Nanobody swaps against a bacterial glutamyl-tRNA amidotransferase

The binder covers a mostly helical surface of bacterial glutamyl-tRNA amidotransferase, where glycines and nonpolar side chains lie among lysines, arginines and a glutamine. All structures and binding outcomes here are computer predictions, and none comes from an assay.

Target sequence: MEAGRTDLSEKEEEELRIFEPDLPMEMDDEAIRQIVRKVIRDSGAESIRDLGKVMGPVMKELTGRADGKRVQMIVREELGG

Starting nanobody: QVQLQESGGGLVMTGGSLRLSCAVSGRTSSIDIVAWFRQAPGKEREFVSGMRWNSGSSYSADSVKDRFTISRDKTKNTVYLQMNSLKPEDTAVYYCAAIFDVDGLDPRDPNVFYYWGQGTQVTVSS

Predicted starting complex, target first:
């Protein structure tokens, strides 16, 4: 999150926010995969030859919250590559 | 995470030379290939020349391999395309593009790449 918090920086939270919600969400593989599936559906991508039209929007939506090679590996899996 | 910026385009006479630059910034350590593509009016983008980011090994389209040379300046994160013996048919917008992992993919296919610069116009006049 550019507006991140990353800096996470876990502080302010712990105490203040307390008993509640999680710290900023890290993108785990399943969350990435959900975004990937949405982009594949929206773009009409059908195979690994369509890598470019999936990766661009996915990386834009993730805004640096995930490693690009890891994301590419997930996209390849979802496209059957 | 990766930004590409082309420069160096312009107007040049047939037989002339031009050197394009592609400045690469952001998380460059993850890049596998940086390549040049071009698109003439009314045509599809086509592959020109590409380079493995880390090793510097290169490959080029047959139509330009004897006239164009791709290179990299290790200290400036910049890829160059030296274009010699230019012809009117080389007139196009030239784009640089990048990908993190090309294994199992066609490194000459523009649909495989997903980071793109804005393009720089090259016009070769008779």

Numbering runs sequentially along each chain, without an antibody scheme. Every swap is in the binder, within its CDR3 loop unless stated otherwise. Each trial is compared with the parent sequence, the best design so far.

Trial 1. Q: What do Phe100Leu and Asn111Gly do? A: The modelled interaction gets stronger, and both swaps are kept. Leucine rests against target Gly68 and Lys69 as phenylalanine does. Binder residue 111 retains its backbone hydrogen bond to target Gly52, which needs no side chain. These unchanged contacts do not explain the gain.

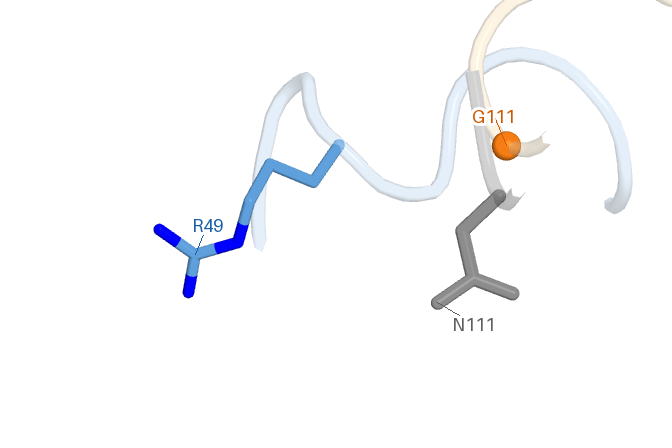
Asn111Gly near target Arg49, with the old side chain gray, the new orange and target residues blue, as in all close-ups. In every panel, a dashed line is a polar contact in that particular model; the text counts only contacts that most of the models share.

Trial 2. Q: How do Ile99Tyr, Leu100Asp and Val112Met fare? A: The modelled interaction gets much weaker, with no reliable placement of the binder. In the parent, Ile99 grazes target Leu51 and Gln72, and Val112 rests on that leucine. Larger replacements may crowd this spot, while aspartate may suit the packing at binder position 100 poorly.

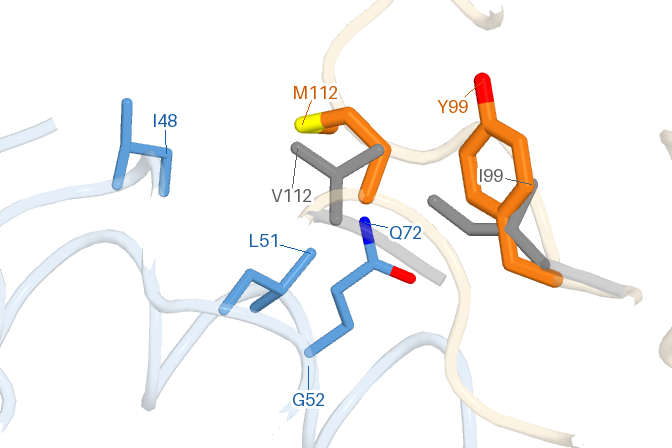
Val112Met and Ile99Tyr overlaid on the parent's pose, near target Ile48, Leu51, Gly52 and Gln72.

Trial 3. Q: What follows from Asp109Tyr, Val112Asp and Tyr115Arg? A: Predicted binding weakens sharply, and the pose is uncertain. The parent's Asp109 and Tyr115 only brush target Arg49 and Met59, respectively. Replacing Val112 puts a charge where a nonpolar group meets target Leu51, a plausible but unisolated cost.

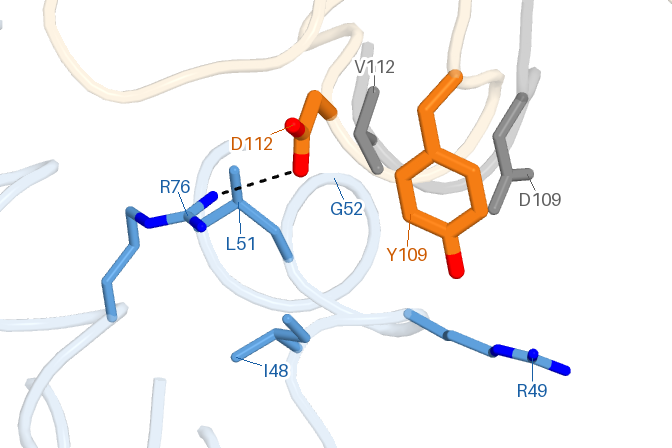
Val112Asp and Asp109Tyr near target Ile48, Arg49, Leu51, Gly52 and Arg76.

Trial 4. Q: And Leu100Phe, Asp103Glu and Asp109Ser? A: The modelled interaction gets weaker. Binder residue 100 still meets target Gly68 and Lys69, and residue 103 keeps its backbone hydrogen bond to target Arg76. However, serine loses the light contact with target Arg49, and binder Leu105 no longer packs against Arg76. Either loss could contribute.

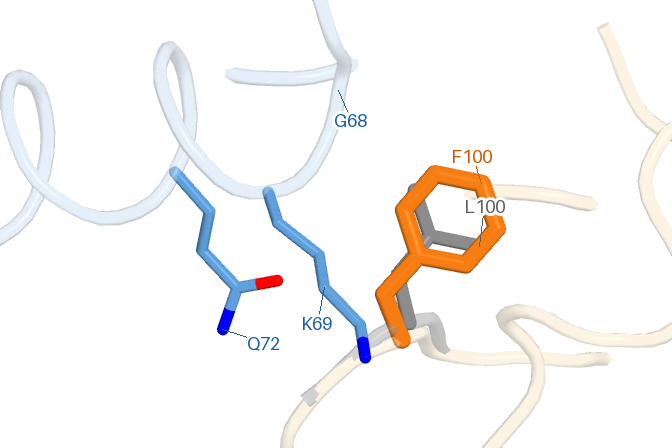
Leu100Phe beside target Gly68, Lys69 and Gln72.

Trial 5. Q: What happens with Leu100Thr, Phe113Gln and Tyr114Thr? A: A far weaker interaction is predicted, without a dependable pose. The parent's Phe113 only skims target Gly52, but Tyr114 lies against target Leu51, Gly52, Met55 and Gln72 and hydrogen-bonds to that glutamine. Threonine is probably too short to do both jobs.

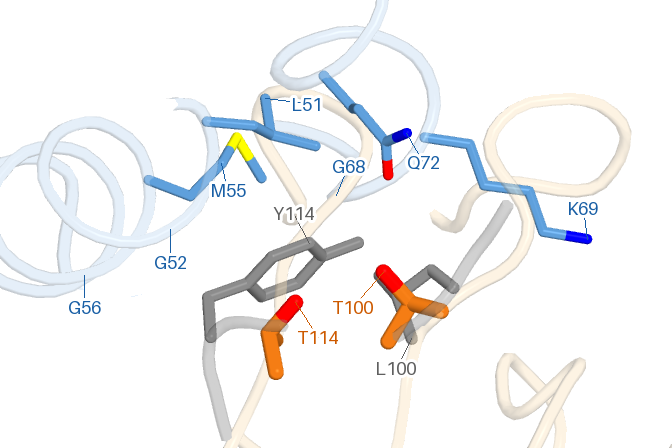
Tyr114Thr and Leu100Thr overlaid on the parent's pose, near target Leu51, Met55, Gly68, Lys69 and Gln72.

Trial 6. Q: What comes of Arg27Val in CDR1, with Phe113Tyr and Tyr115Phe? A: The modelled interaction strengthens, and all three swaps enter the parent sequence. Binder residue 27 has no lasting target contact either way. Residues 113 and 115 stay aromatic and still just graze target Gly52 and Met59, respectively. The contacts offer no clear reason for the improvement.

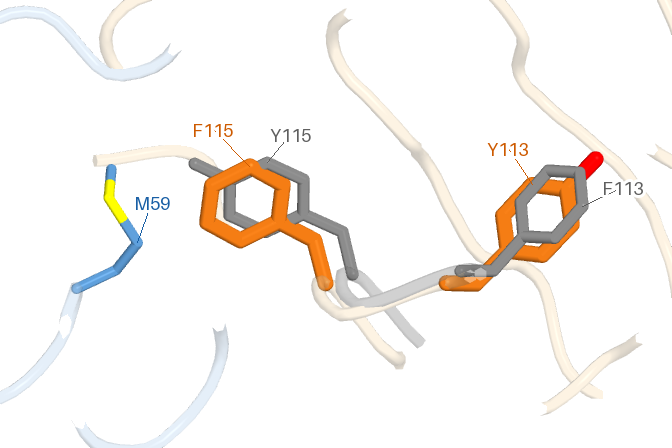
Phe113Tyr and Tyr115Phe with target Met59.

Trial 7. Q: How does the binder respond to Leu100Pro and Leu105Phe? A: Its modelled interaction becomes much weaker, and no trustworthy pose emerges. Proline may distort the loop where it meets target Gly68 and Lys69. The parent's Leu105 fits against target Ile48 and Arg76, where a ring may be too bulky.

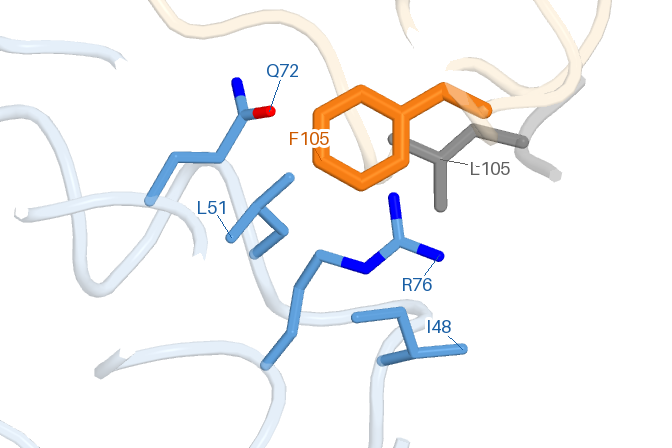
Leu105Phe near target Ile48, Leu51, Gln72 and Arg76.

Trial 8. Q: What about Ile99Val, Leu105Val and Tyr114Phe? A: Computed binding is far weaker, with the binder's position unresolved. The valines shorten side chains facing target Leu51 and Ile48. Phenylalanine keeps the ring but lacks tyrosine's hydroxyl, the likely hydrogen-bonding partner of target Gln72. These modest trims are not tested separately.

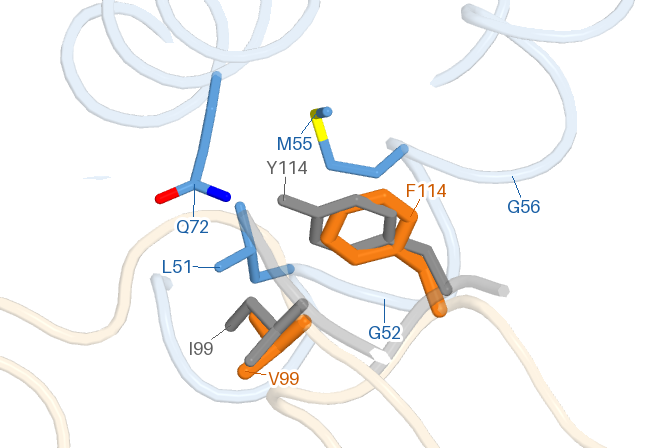
Tyr114Phe and Ile99Val near target Leu51, Gly52, Met55, Gly56 and Gln72.

Trial 9. Q: Where do Ser30Phe in CDR1 and Asp101Asn lead? A: To a much weaker modelled interaction. Phenylalanine packs against target Lys69, which serine only brushes. Binder residue 101 keeps its backbone hydrogen bond to target Gln72 but loses the one to Arg76, and binder Tyr114 loses its packing against target Gly52. Removing a negative charge near arginine may unsettle the loop.

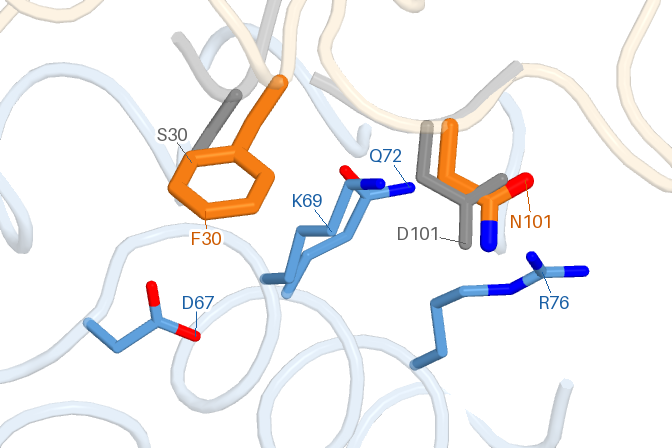
Asp101Asn and Ser30Phe near target Asp67, Lys69, Gln72 and Arg76.

Trial 10. Q: What is the effect of Ser30Asn in CDR1, Leu105Ile and Val112Leu? A: The predicted interaction weakens greatly. Asparagine gains a hydrogen bond to target Asp67, and Leu112 presses on target Ile48 and Leu51, which valine touches lightly. Binder residue 105 keeps target Ile48 but loses Arg76. Added contacts need not mean a better fit.

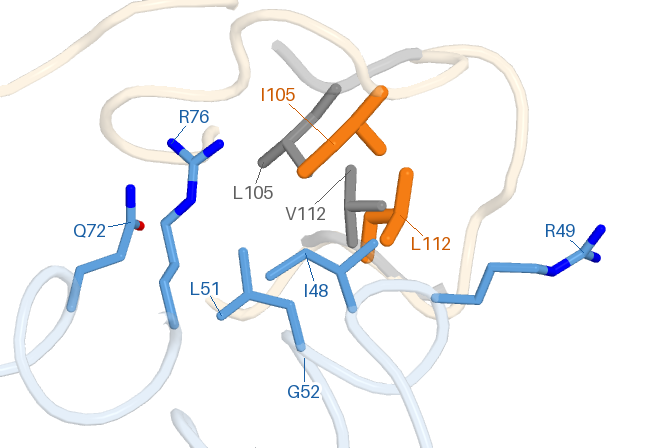
Val112Leu and Leu105Ile near target Ile48, Arg49, Leu51 and Arg76.

Trial 11. Q: How do Leu100Phe, Leu105Pro and Asp109Ser turn out? A: Much weaker binding is modelled, with no credible pose. In this parent, Asp109 forms a salt bridge with target Arg49, which neutral serine cannot replace. Proline may also bend the loop away from target Ile48 and Arg76.

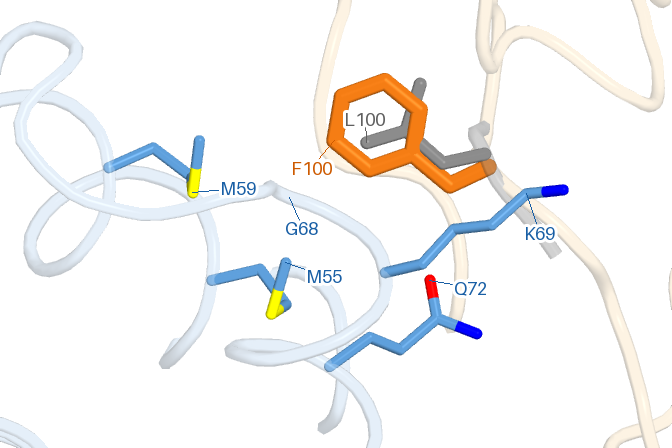
Leu100Phe near target Met55, Met59, Gly68, Lys69 and Gln72.

Trial 12. Q: What do Ser30Thr in CDR1, Leu100Ile and Tyr114Ser bring? A: The modelled interaction gets far weaker. Threonine loses a faint contact with target Lys69, while isoleucine preserves the packing on target Gly68 and Lys69. Binder Ser114 retains only target Met55, giving up Leu51, Gly52 and the Gln72 hydrogen bond. Losing the tyrosine is the likeliest cause.

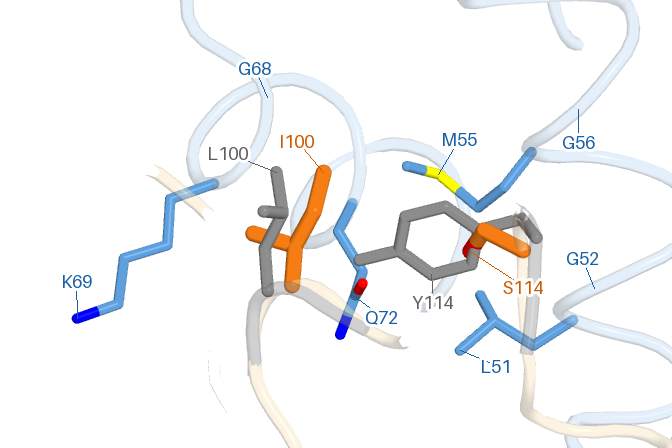
Tyr114Ser and Leu100Ile near target Leu51, Gly52, Met55, Gly68, Lys69 and Gln72.

Trial 13. Q: What if Ser30Asn in CDR1 joins Gly111Asn and Val112Asp? A: Predicted binding becomes much weaker, and the pose is in doubt. Asn111 bonds to target Gly52 through its backbone in the starting design, so it can fit there. Suspicion falls more on Asp112, which would bring a charge beside the nonpolar target residues Ile48 and Leu51.

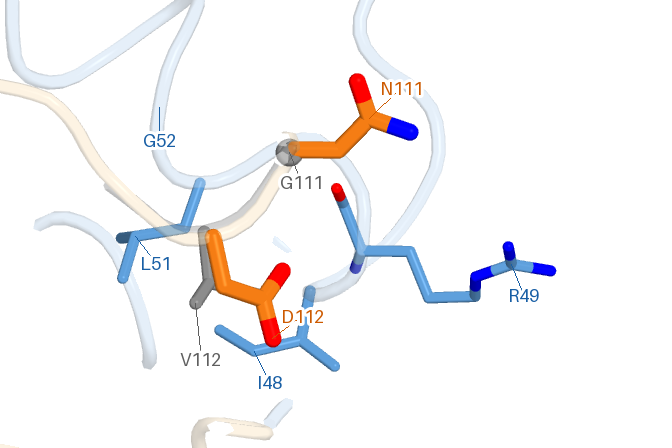
Gly111Asn and Val112Asp overlaid on the parent's pose, near target Ile48, Arg49, Leu51 and Gly52.

Trial 14. Q: How do Leu100Ser, Leu105Asp and Tyr113Asp compare? A: The computed interaction is far weaker, leaving the binder without a convincing placement. Small polar groups replace both leucines, probably sacrificing packing against target Gly68, Lys69, Ile48 and Arg76. The parent's Tyr113 has little target contact, though its ring might support the loop.

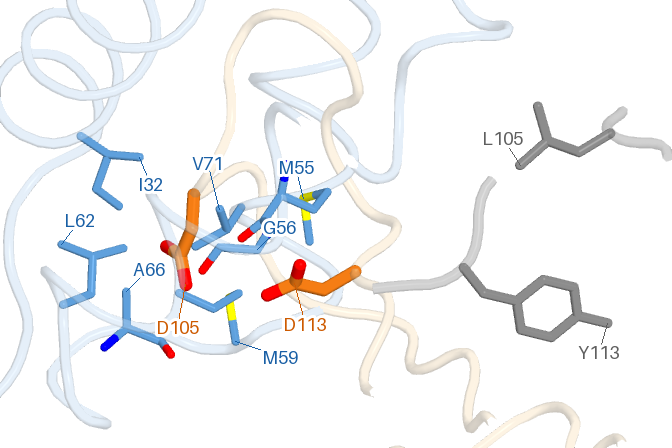
Leu105Asp and Tyr113Asp overlaid on the parent's pose, with target Ile32, Met55, Met59, Leu62 and Val71.

Trial 15. Q: What results from Asp101Asn and Tyr114His? A: The modelled interaction weakens markedly, with no secure pose. The parent's Asp101 makes backbone hydrogen bonds to target Gln72 and Arg76, and its charge may help position it. Histidine is smaller and more polar than tyrosine, and may be unable to span target Leu51, Met55 and Gln72.

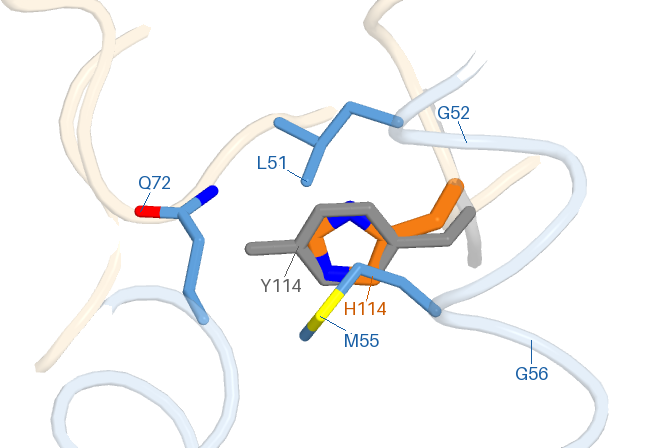
Tyr114His near target Leu51, Gly52, Met55, Gly56 and Gln72.

Trial 16. Q: What about Ser55Gly and Ser58Thr in CDR2, with Leu105Ile? A: The modelled interaction gets stronger, and all three swaps are carried forward. Neither CDR2 position contacts the target steadily, before or after. Isoleucine keeps target Ile48 and loses Arg76, as in trial 10, so that trial's other swaps may account for its decline. The contacts leave this gain unexplained.

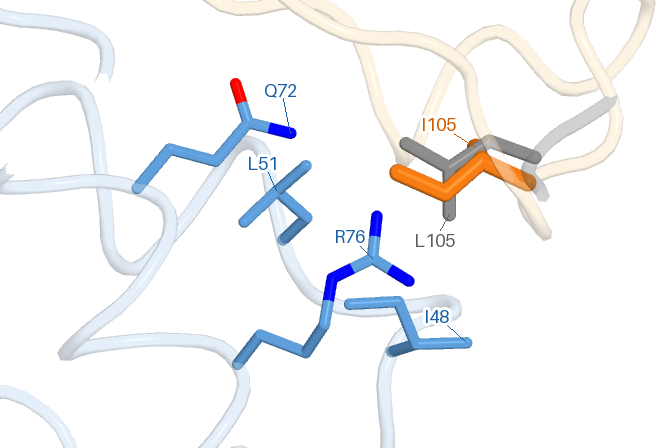
Leu105Ile near target Ile48, Leu51, Gln72 and Arg76.

Trial 17. Q: What happens with Ser30Lys in CDR1 and Tyr114Asn? A: A much weaker interaction is modelled, and the placement is unreliable. Lysine brings a positive charge to a position that grazes target Lys69, risking repulsion. Asparagine can form hydrogen bonds but has no ring to cover target Leu51, Gly52 and Met55.

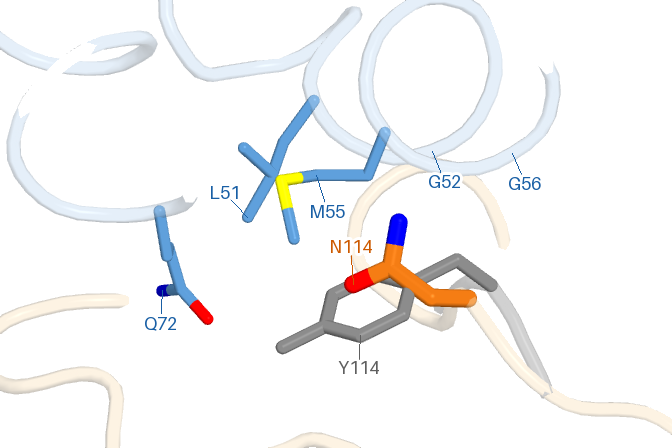
Tyr114Asn overlaid on the parent's pose, near target Leu51, Gly52, Met55, Gly56 and Gln72.

Trial 18. Q: How do Leu100Gln, Asp103Pro and Tyr114Val fare? A: Predicted binding drops steeply, without a clear pose. Glutamine makes the contact with target Gly68 and Lys69 more polar, and proline constrains the backbone that bonds to target Arg76. Valine lacks tyrosine's reach and its hydroxyl for target Gln72. Any of these could matter.

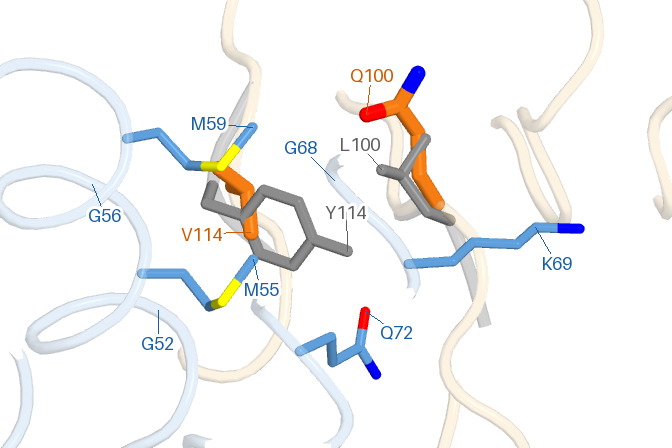
Tyr114Val and Leu100Gln overlaid on the parent's pose, near target Gly52, Met55, Gly68, Lys69 and Gln72.

Trial 19. Q: What do Leu100Asn and Asp103Phe do? A: The modelled interaction gets much weaker, and its geometry is uncertain. Asparagine offers less nonpolar surface to target Gly68 and Lys69. The parent's Asp103 bonds to target Arg76 through its backbone, but exchanging its negative charge for a bulky ring may still disturb that pairing.

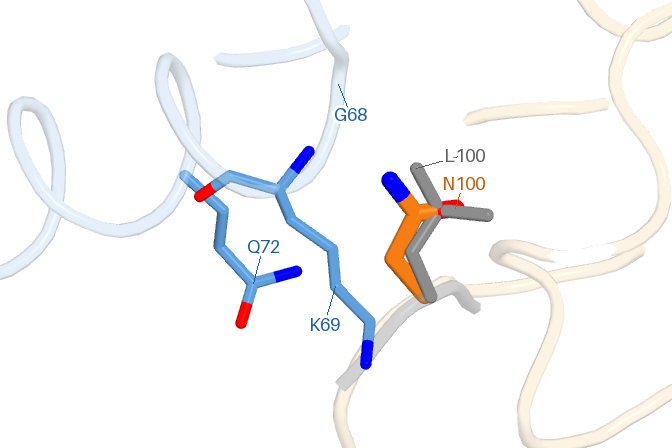
Leu100Asn beside target Gly68, Lys69 and Gln72.

The best design overall comes from trial 16 and carries Arg27Val, Ser55Gly, Ser58Thr, Phe100Leu, Leu105Ile, Asn111Gly, Phe113Tyr and Tyr115Phe. Its predicted interaction is far stronger than the starting design's, with moderate confidence in the interface.

Final nanobody: QVQLQESGGGLVMTGGSLRLSCAVSGVTSSIDIVAWFRQAPGKEREFVSGMRWNGGSTYSADSVKDRFTISRDKTKNTVYLQMNSLKPEDTAVYYCAAILDVDGIDPRDPGVYYFWGQGTQVTVSS

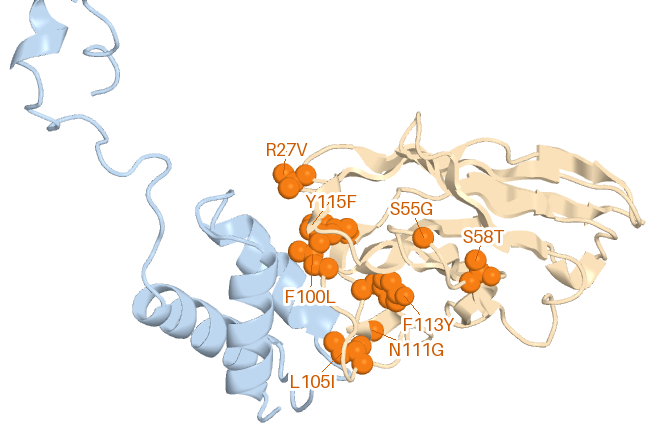
The whole final complex, target pale blue and binder pale orange, with side chains that differ from the start as orange spheres.

What does this target want from a binder? The predictions favor a CDR3 built around Tyr114, whose side chain covers target Leu51, Gly52 and Met55 and hydrogen-bonds to Gln72. Around it they favor modest nonpolar side chains: Leu100 against target Gly68 and Lys69, isoleucine or leucine at 105 against target Ile48, and Val112 against target Arg49 and Leu51.

They also favor binder Asp109 for its salt bridge to target Arg49. Binder Asp101, Asp103 and Gly111 supply backbone hydrogen bonds to target Gln72, Arg76 and Gly52, respectively.

Every trial combines swaps, so individual effects remain inferences. With that limit, the predictions argue against replacing binder Tyr114, removing the negative charges at 101, 103 or 109, placing polar side chains at 100, 105 or 112, and putting proline at 100, 103 or 105.